Mutating a minibinder against phosphoribosylpyrophosphate synthetase

The target was phosphoribosylpyrophosphate synthetase from Flavobacteriaceae.

Target sequence: MDHNYAKSERKNIEKYQDKGYKSNYNVKDDSLLDVATKKKYKPEEVTVVKEYRYEGMSNPSDMSILYIIETADNNKGTALIGYGPSGDINAAEFFKAIPKENYKS

Starting binder sequence: QLSDEEEDEILAEIERNYKKYKDRDPAFVEFYEKFRSLRRLIRAADDDSDDGRKYRRKFRKQYVQYQLFLEYFEAKLRRQ

Here is the predicted structure of the unmutated complex.
Amino acid sequence: MDHNYAKSERKNIEKYQDKGYKSNYNVKDDSLLDVATKKKYKPEEVTVVKEYRYEGMSNPSDMSILYIIETADNNKGTALIGYGPSGDINAAEFFKAIPKENYKS
Amino acid sequence: QLSDEEEDEILAEIERNYKKYKDRDPAFVEFYEKFRSLRRLIRAADDDSDDGRKYRRKFRKQYVQYQLFLEYFEAKLRRQ
């Protein structure tokens, strides 16, 4: 991830880490996974505080979204999710399943 | 779970976008091949089998992903 696109994503990740959003999340099956603690969250336990949408500079298939996340146990962090053809098929459905009232932006 | 009719309608939509956009974005070629491949696996599997249910679930999840990609692509077209 060494392009301008990746640098922009990294800058926002670092910005939120400085604000206490230190966890790194990924989607596994039907759950949000805290990569470090291995704790899993169901969609109703997840709040999306902000979304940042990133586009590929030279490759239109490199779409990604950075989600700024808070969970019901007061944990905080980010998830960077790619949605091009090589992206993980579980992620789009997981974020769609988050209750609408849990999206703050 | 999507029905056979719903999956065929989705595949037809994906094929139309592939024909329209394959020269603009190679992702449309890749998505079309992925959906065709899954539909073949679904048709080959017994309706009540674990494999058939697994493939239909993958088809549905991939379609949610495709819809987000298509929204992204259409937004880029408007900026040209």

All structures, and all judgments of whether a mutation raised, lowered or preserved binding, were computed rather than measured.

1. K61V replaced a lysine in the binder's third helix that formed a salt bridge with target D30, lay against I89 and hydrogen-bonded to N90. The mutation was predicted to be strongly destabilizing for binding, and the starting design was kept. The variant could not be placed reliably on the target. A short, nonpolar valine presumably lacked both the reach and the charged tip that the lysine had used.

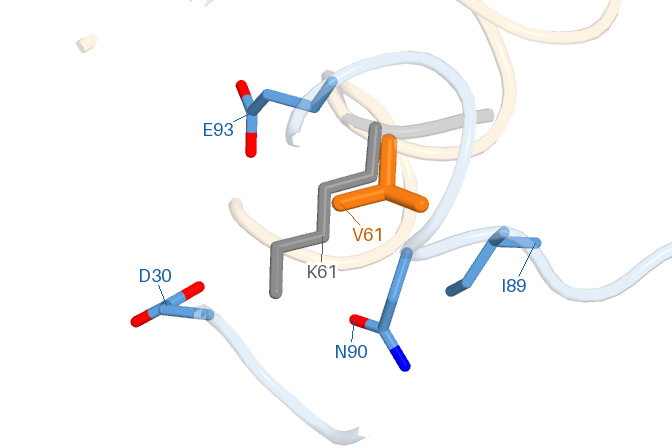
K61V, overlaid on the earlier design's pose near target D30, I89 and N90, with the old side chain gray, the new one orange and target residues blue. These views use one predicted model apiece and draw its polar contacts as dashes; the text follows the consensus of the predictions, so the two can differ.

2. A27I, K61N and Y72Q came together. In the second helix, A27 touched target P85; in the third, K61 met target D30, I89 and N90, and Y72 rested on target R53 and M63. Carrying these mutations, the binder was severely impaired in predicted binding, and they were dropped. No dependable bound structure emerged, and the loss could not be assigned to any one change.

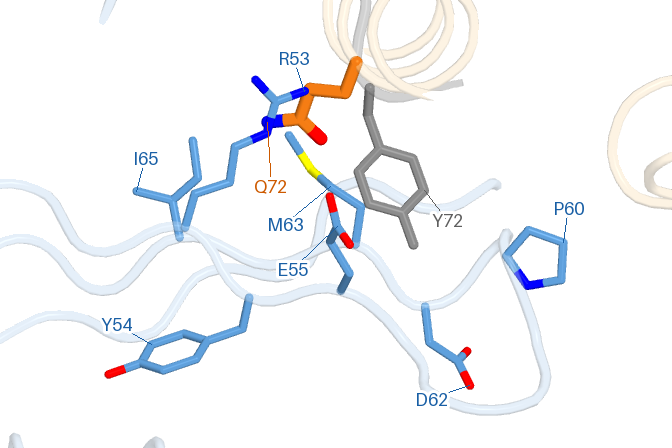
Y72Q, overlaid on the earlier design's pose, with target R53, E55, M63 and I65.

3. Y72E changed only the tyrosine lying on target R53 and M63. With this mutation introduced, binding was expected to weaken, so the tyrosine stayed. The variant's position on the target was uncertain. Glutamate could in principle pair with an arginine, but it probably gave up too much packing surface while bringing negative charge near target E55.

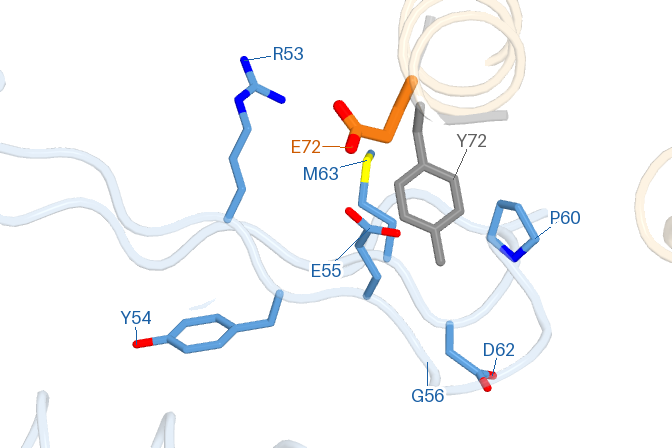
Y72E beside target R53, E55, D62 and M63.

4. Q62V altered a third-helix glutamine that only grazed target I89. When the binder took on this mutation, its modelled engagement was greatly impaired, and the variant was set aside. No binding mode was established, and so faint an original contact did not explain so large a loss.

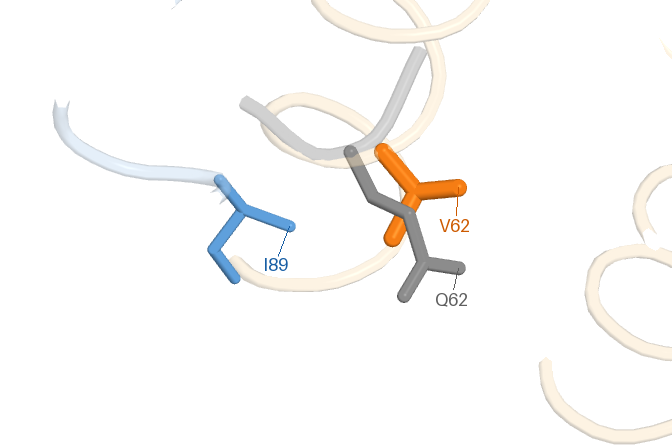
Q62V next to target I89.

5. K58R exchanged a third-helix lysine that leaned on target I89. The computed verdict was neutral for binding, and the starting design remained the best so far. Arginine kept that contact, while binder L68 picked up target M63. Both basic residues have long aliphatic stems, which seemingly served about equally well against isoleucine.

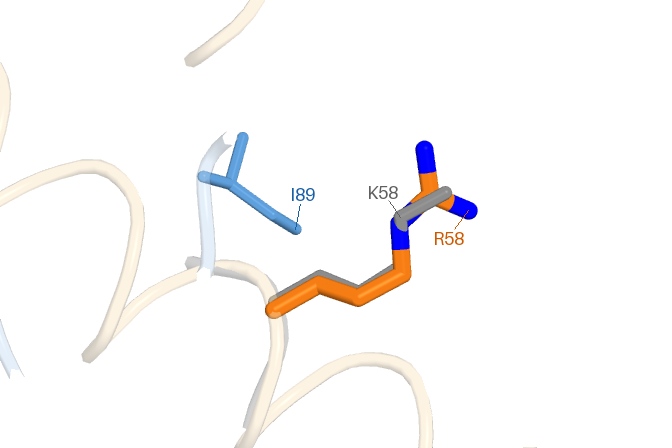
K58R next to target I89.

6. K58F, K61N and Q65A all fell in the third helix. K58 and K61 shared target I89, K61 also bonded to target D30 and N90, and Q65 hydrogen-bonded to the target backbone at G84 and G87. With all three mutations, the binder was predicted to bind far more weakly, and none was retained. The complex could not be modelled with confidence. Lost polar contacts were a plausible cause, though the individual effects were not separated.

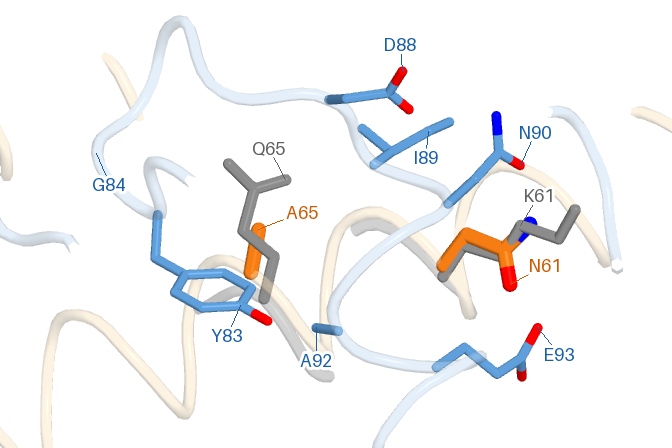
Q65A and K61N, overlaid on the earlier design's pose, with target Y83, G84, I89 and N90.

7. F31M replaced a second-helix phenylalanine that sat against target P85. Once methionine was introduced, predicted binding weakened, and F31 was kept. The new contacts could not be determined. Aromatic rings stack well on proline, and a flexible methionine may have been a poor substitute for that flat face.

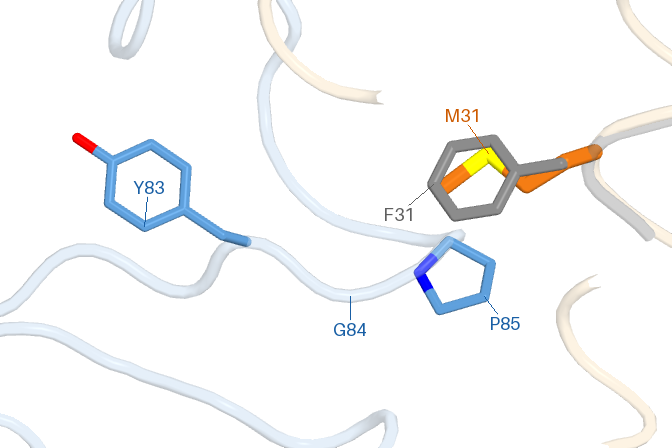
F31M with target Y83, G84 and P85.

8. L68V shortened a third-helix leucine in contact with target Y83 and A92. With valine there, the binder's predicted engagement was enhanced, and this variant became the best design so far. V68 still touched target Y83 but no longer A92, and binder K76 came to rest on target E55. The smaller side chain may have let the helix settle more comfortably, although the contacts alone did not account for the gain.

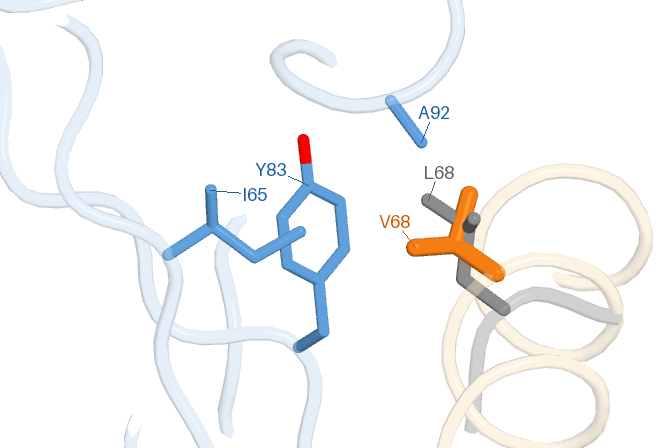
L68V among target I65, Y83 and A92.

9. A27V, F69L and Y72E were added to the V68 design. There, A27 touched target P85, third-helix F69 touched target M63, and Y72 covered target R53, M63 and I65. The combination was computed to be highly destabilizing for binding and was discarded. It gave no trustworthy bound arrangement. Y72E had been unfavorable alone and probably contributed, but the parts played by the other mutations were unknown.

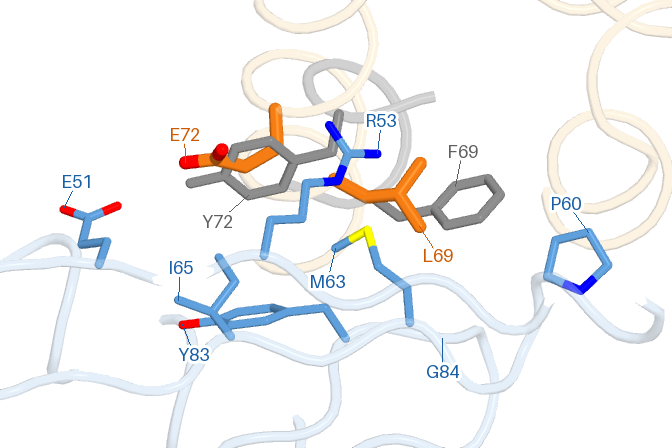
Y72E and F69L with target R53, M63, I65 and Y83.

10. Q65H replaced the glutamine that hydrogen-bonded to the backbone of target G84 and G87. Carrying it, the binder improved in predicted binding, and H65 joined V68 in the best design so far. Histidine bonded to the target backbone at Y83 and G84 and nestled against Y83, G87 and I89. Glycines leave a loop's backbone accessible, and the compact polar ring apparently suited this one by combining hydrogen bonding with packing.

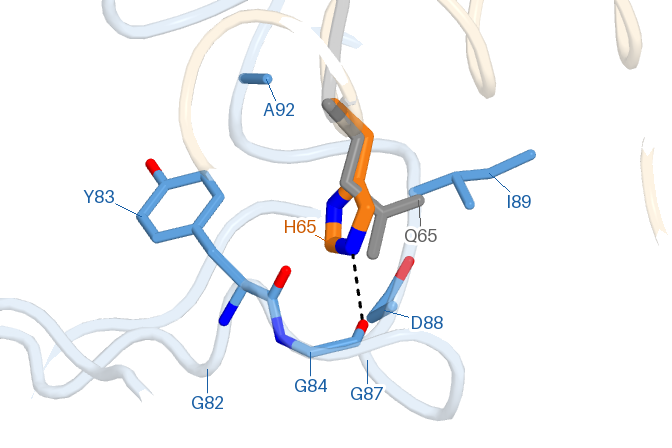
Q65H with target Y83, G84, G87 and I89.

11. K76H changed a lysine near the end of the third helix that lay against target E55. With histidine introduced, binding was expected to stay about the same, and the mutation was not carried forward. H76 both touched and hydrogen-bonded to target E55, binder R79 formed a salt bridge with that glutamate, and binder D25 reached target P60. These additions may have been too exposed to water to count for much.

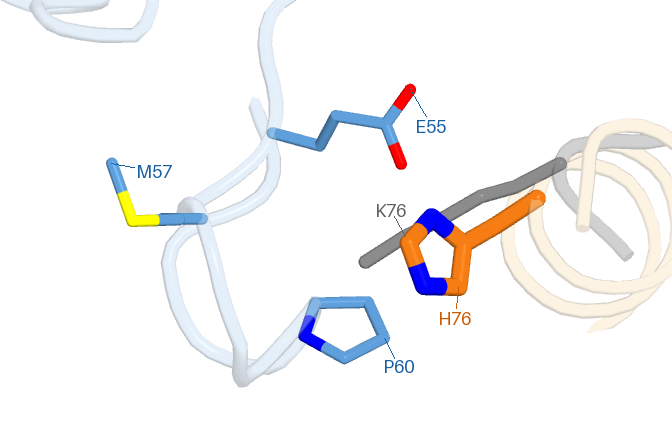
K76H near target E55, M57 and P60.

12. H65W enlarged the histidine that bonded to the backbone of target Y83 and G84 and fitted against G87 and I89. When the binder took on tryptophan, its computed engagement was sharply impaired, so H65 stayed. W65 touched target I81, Y83, D88, I89, A91 and A92 and hydrogen-bonded to the D88 backbone instead. Elsewhere, binder A27 and K34 left target P85, binder P26 and E30 met target P60, and binder V64 moved from target E93 to K96. The bulky indole appeared to win its own contacts by displacing the rest of the binder.

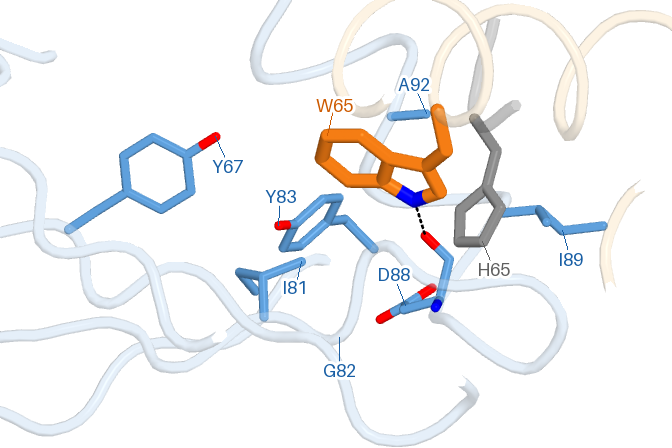
H65W among target I81, Y83, D88, I89 and A92.

13. K34R substituted a second-helix lysine resting on target P85. The prediction was neutral for binding, and K34 was retained. Arginine kept the packing and added a hydrogen bond to that proline's backbone. Binder D25 touched target P60, and binder K61 and R79 formed salt bridges with target D30 and E55, respectively. Those bridges had also been present at the start and seemed to come and go with little consequence.

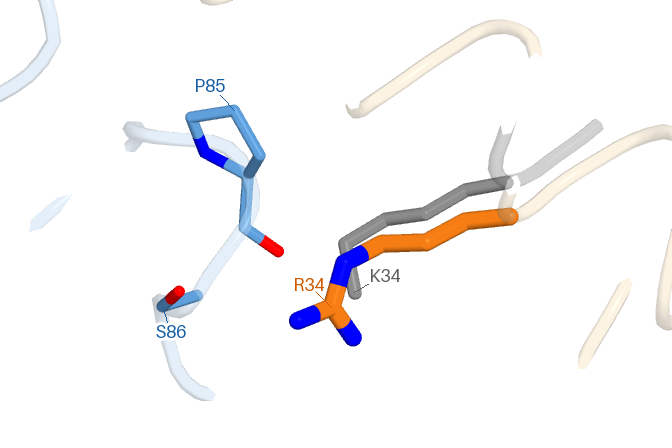
K34R beside target P85 and S86.

14. A27L, F31Y and F69H were combined. A27 had touched target P85, F31 target G84 and P85, and F69 target M63. Relative to the best design so far, this variant was greatly impaired in modelled binding and went no further. L27 reached target S61 as well as P85, and Y31 stayed on the proline while hydrogen-bonding to the target Y83 backbone. H69 merely brushed target S61, M63 and Y83. Poorer nonpolar packing at binder position 69 was one possible cause, and crowding around the proline another.

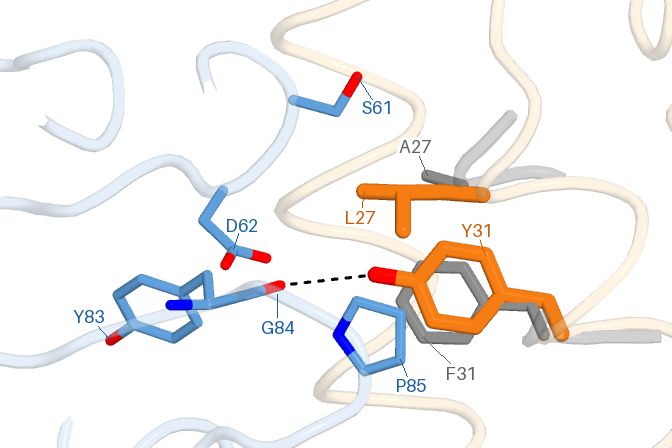
A27L and F31Y with target S61, Y83, G84 and P85.

15. K76Y again replaced the lysine lying on target E55. With tyrosine introduced, predicted binding remained about the same, and the lysine was kept. Y76 lay against target P60 instead, while binder K61 and R79 regained their salt bridges to target D30 and E55. Since lysine, histidine and tyrosine fared alike, this position was probably a tolerant edge of the interface.

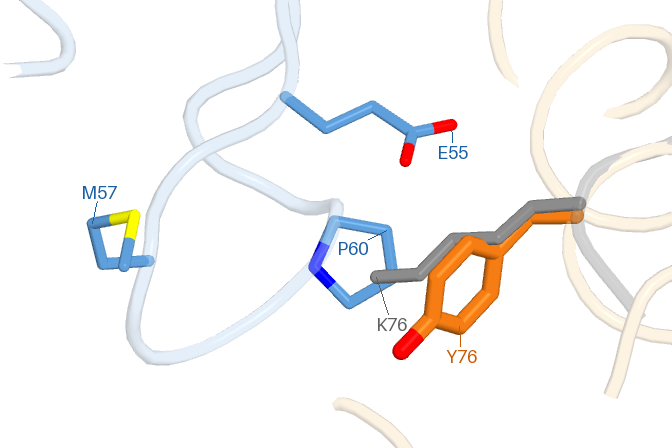
K76Y near target E55, M57 and P60.

16. D25N, V64A and Y72M were made together. D25, in a binder loop, had no consistent partner; third-helix V64 touched target A92 and E93; and Y72 hydrogen-bonded to target E51 while covering R53, M63 and I65. On taking these mutations, the binder showed enhanced predicted engagement and became the best design so far. N25 hydrogen-bonded to the target P60 backbone, and A64 and M72 kept their predecessors' packing partners, though the bond to target E51 was lost. Binder R60 settled against target E93, binder K61 paired with target D30, and binder F73 reached target M63. Slimmer side chains may have allowed a closer fit, but no single mutation could be credited.

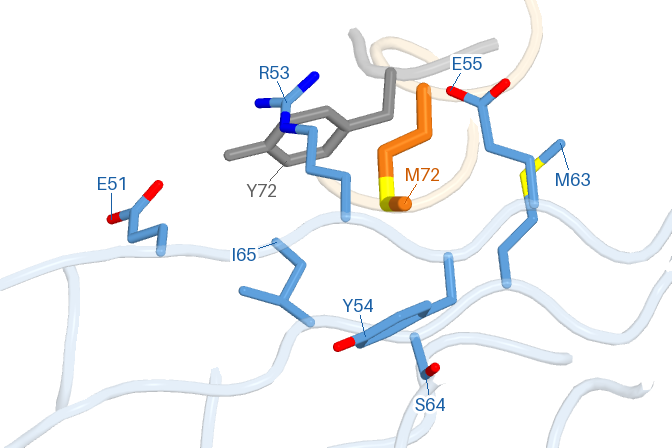
Y72M with target E51, R53, M63 and I65.

17. H65L, V68L and M72Y changed the third helix, where H65 bonded to the backbone of target Y83 and G84, V68 touched target Y83, and M72 lay on target R53, M63 and I65. The set was predicted to be strongly destabilizing for binding and was rejected. L65 touched target Y83, G87, I89 and A92 without hydrogen bonding. L68 moved to target A92 and K96 and made a backbone hydrogen bond with target R53, while Y72 touched target R53, E55, M63 and Y83 and bonded to E55. Binder Q62 gained a hydrogen bond to the target P85 backbone and binder K76 a salt bridge to target E55, but the contacts just gained by binder R60, K61 and F73 disappeared. The helix had probably shifted, through lost backbone bonds, added bulk or both.

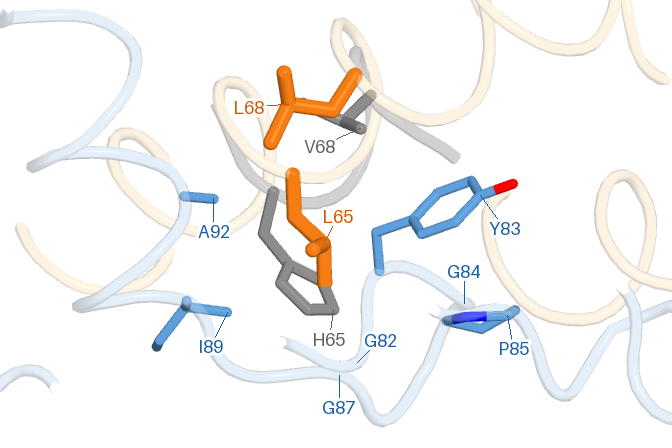
H65L and V68L with target Y83, G84, G87, I89 and A92.

The best design overall was variant 16, which carried D25N, V64A, Q65H, L68V and Y72M. It was predicted to bind far better than the starting design, and its interface was modelled with confidence.

Final binder sequence: QLSDEEEDEILAEIERNYKKYKDRNPAFVEFYEKFRSLRRLIRAADDDSDDGRKYRRKFRKQYAHYQVFLEMFEAKLRRQ

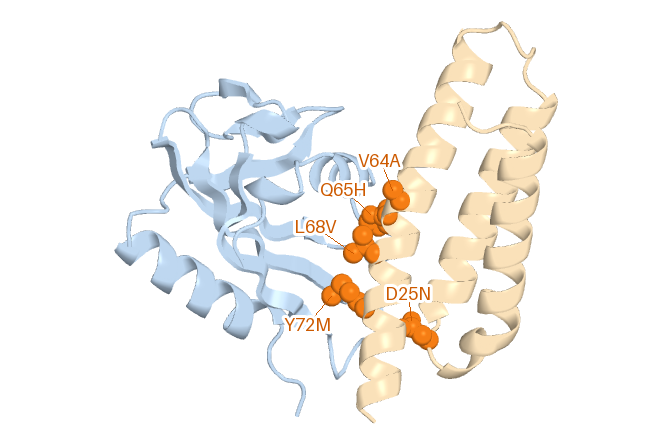
The whole final complex, with the target pale blue, the binder pale orange and the side chains that differ from the start shown as orange spheres.

The predictions favored a binder that fitted closely around the target stretch from Y83 to E93. At binder position 65, this meant a compact side chain able to pack and to hydrogen-bond with the target backbone, with histidine preferred over glutamine. Nearby, they favored a long, positive lysine at 61 for target D30, I89 and N90, glutamine at 62, and a small nonpolar valine at 68 against target Y83. Phenylalanine at binder position 31 suited target P85. The target patch of R53, M63 and I65 was best served by nonpolar packing from position 72, although methionine there was supported only jointly with binder N25 and A64.

The predictions argued against valine at binder positions 61 or 62, methionine at 31, tryptophan at 65 and glutamate at 72. Arginine at 34 or 58, and histidine or tyrosine at 76, were tolerated without benefit. Extra contacts alone did not improve predicted binding, and the favored designs kept their hydrogen bonds to the target loop while shedding bulk along the third helix.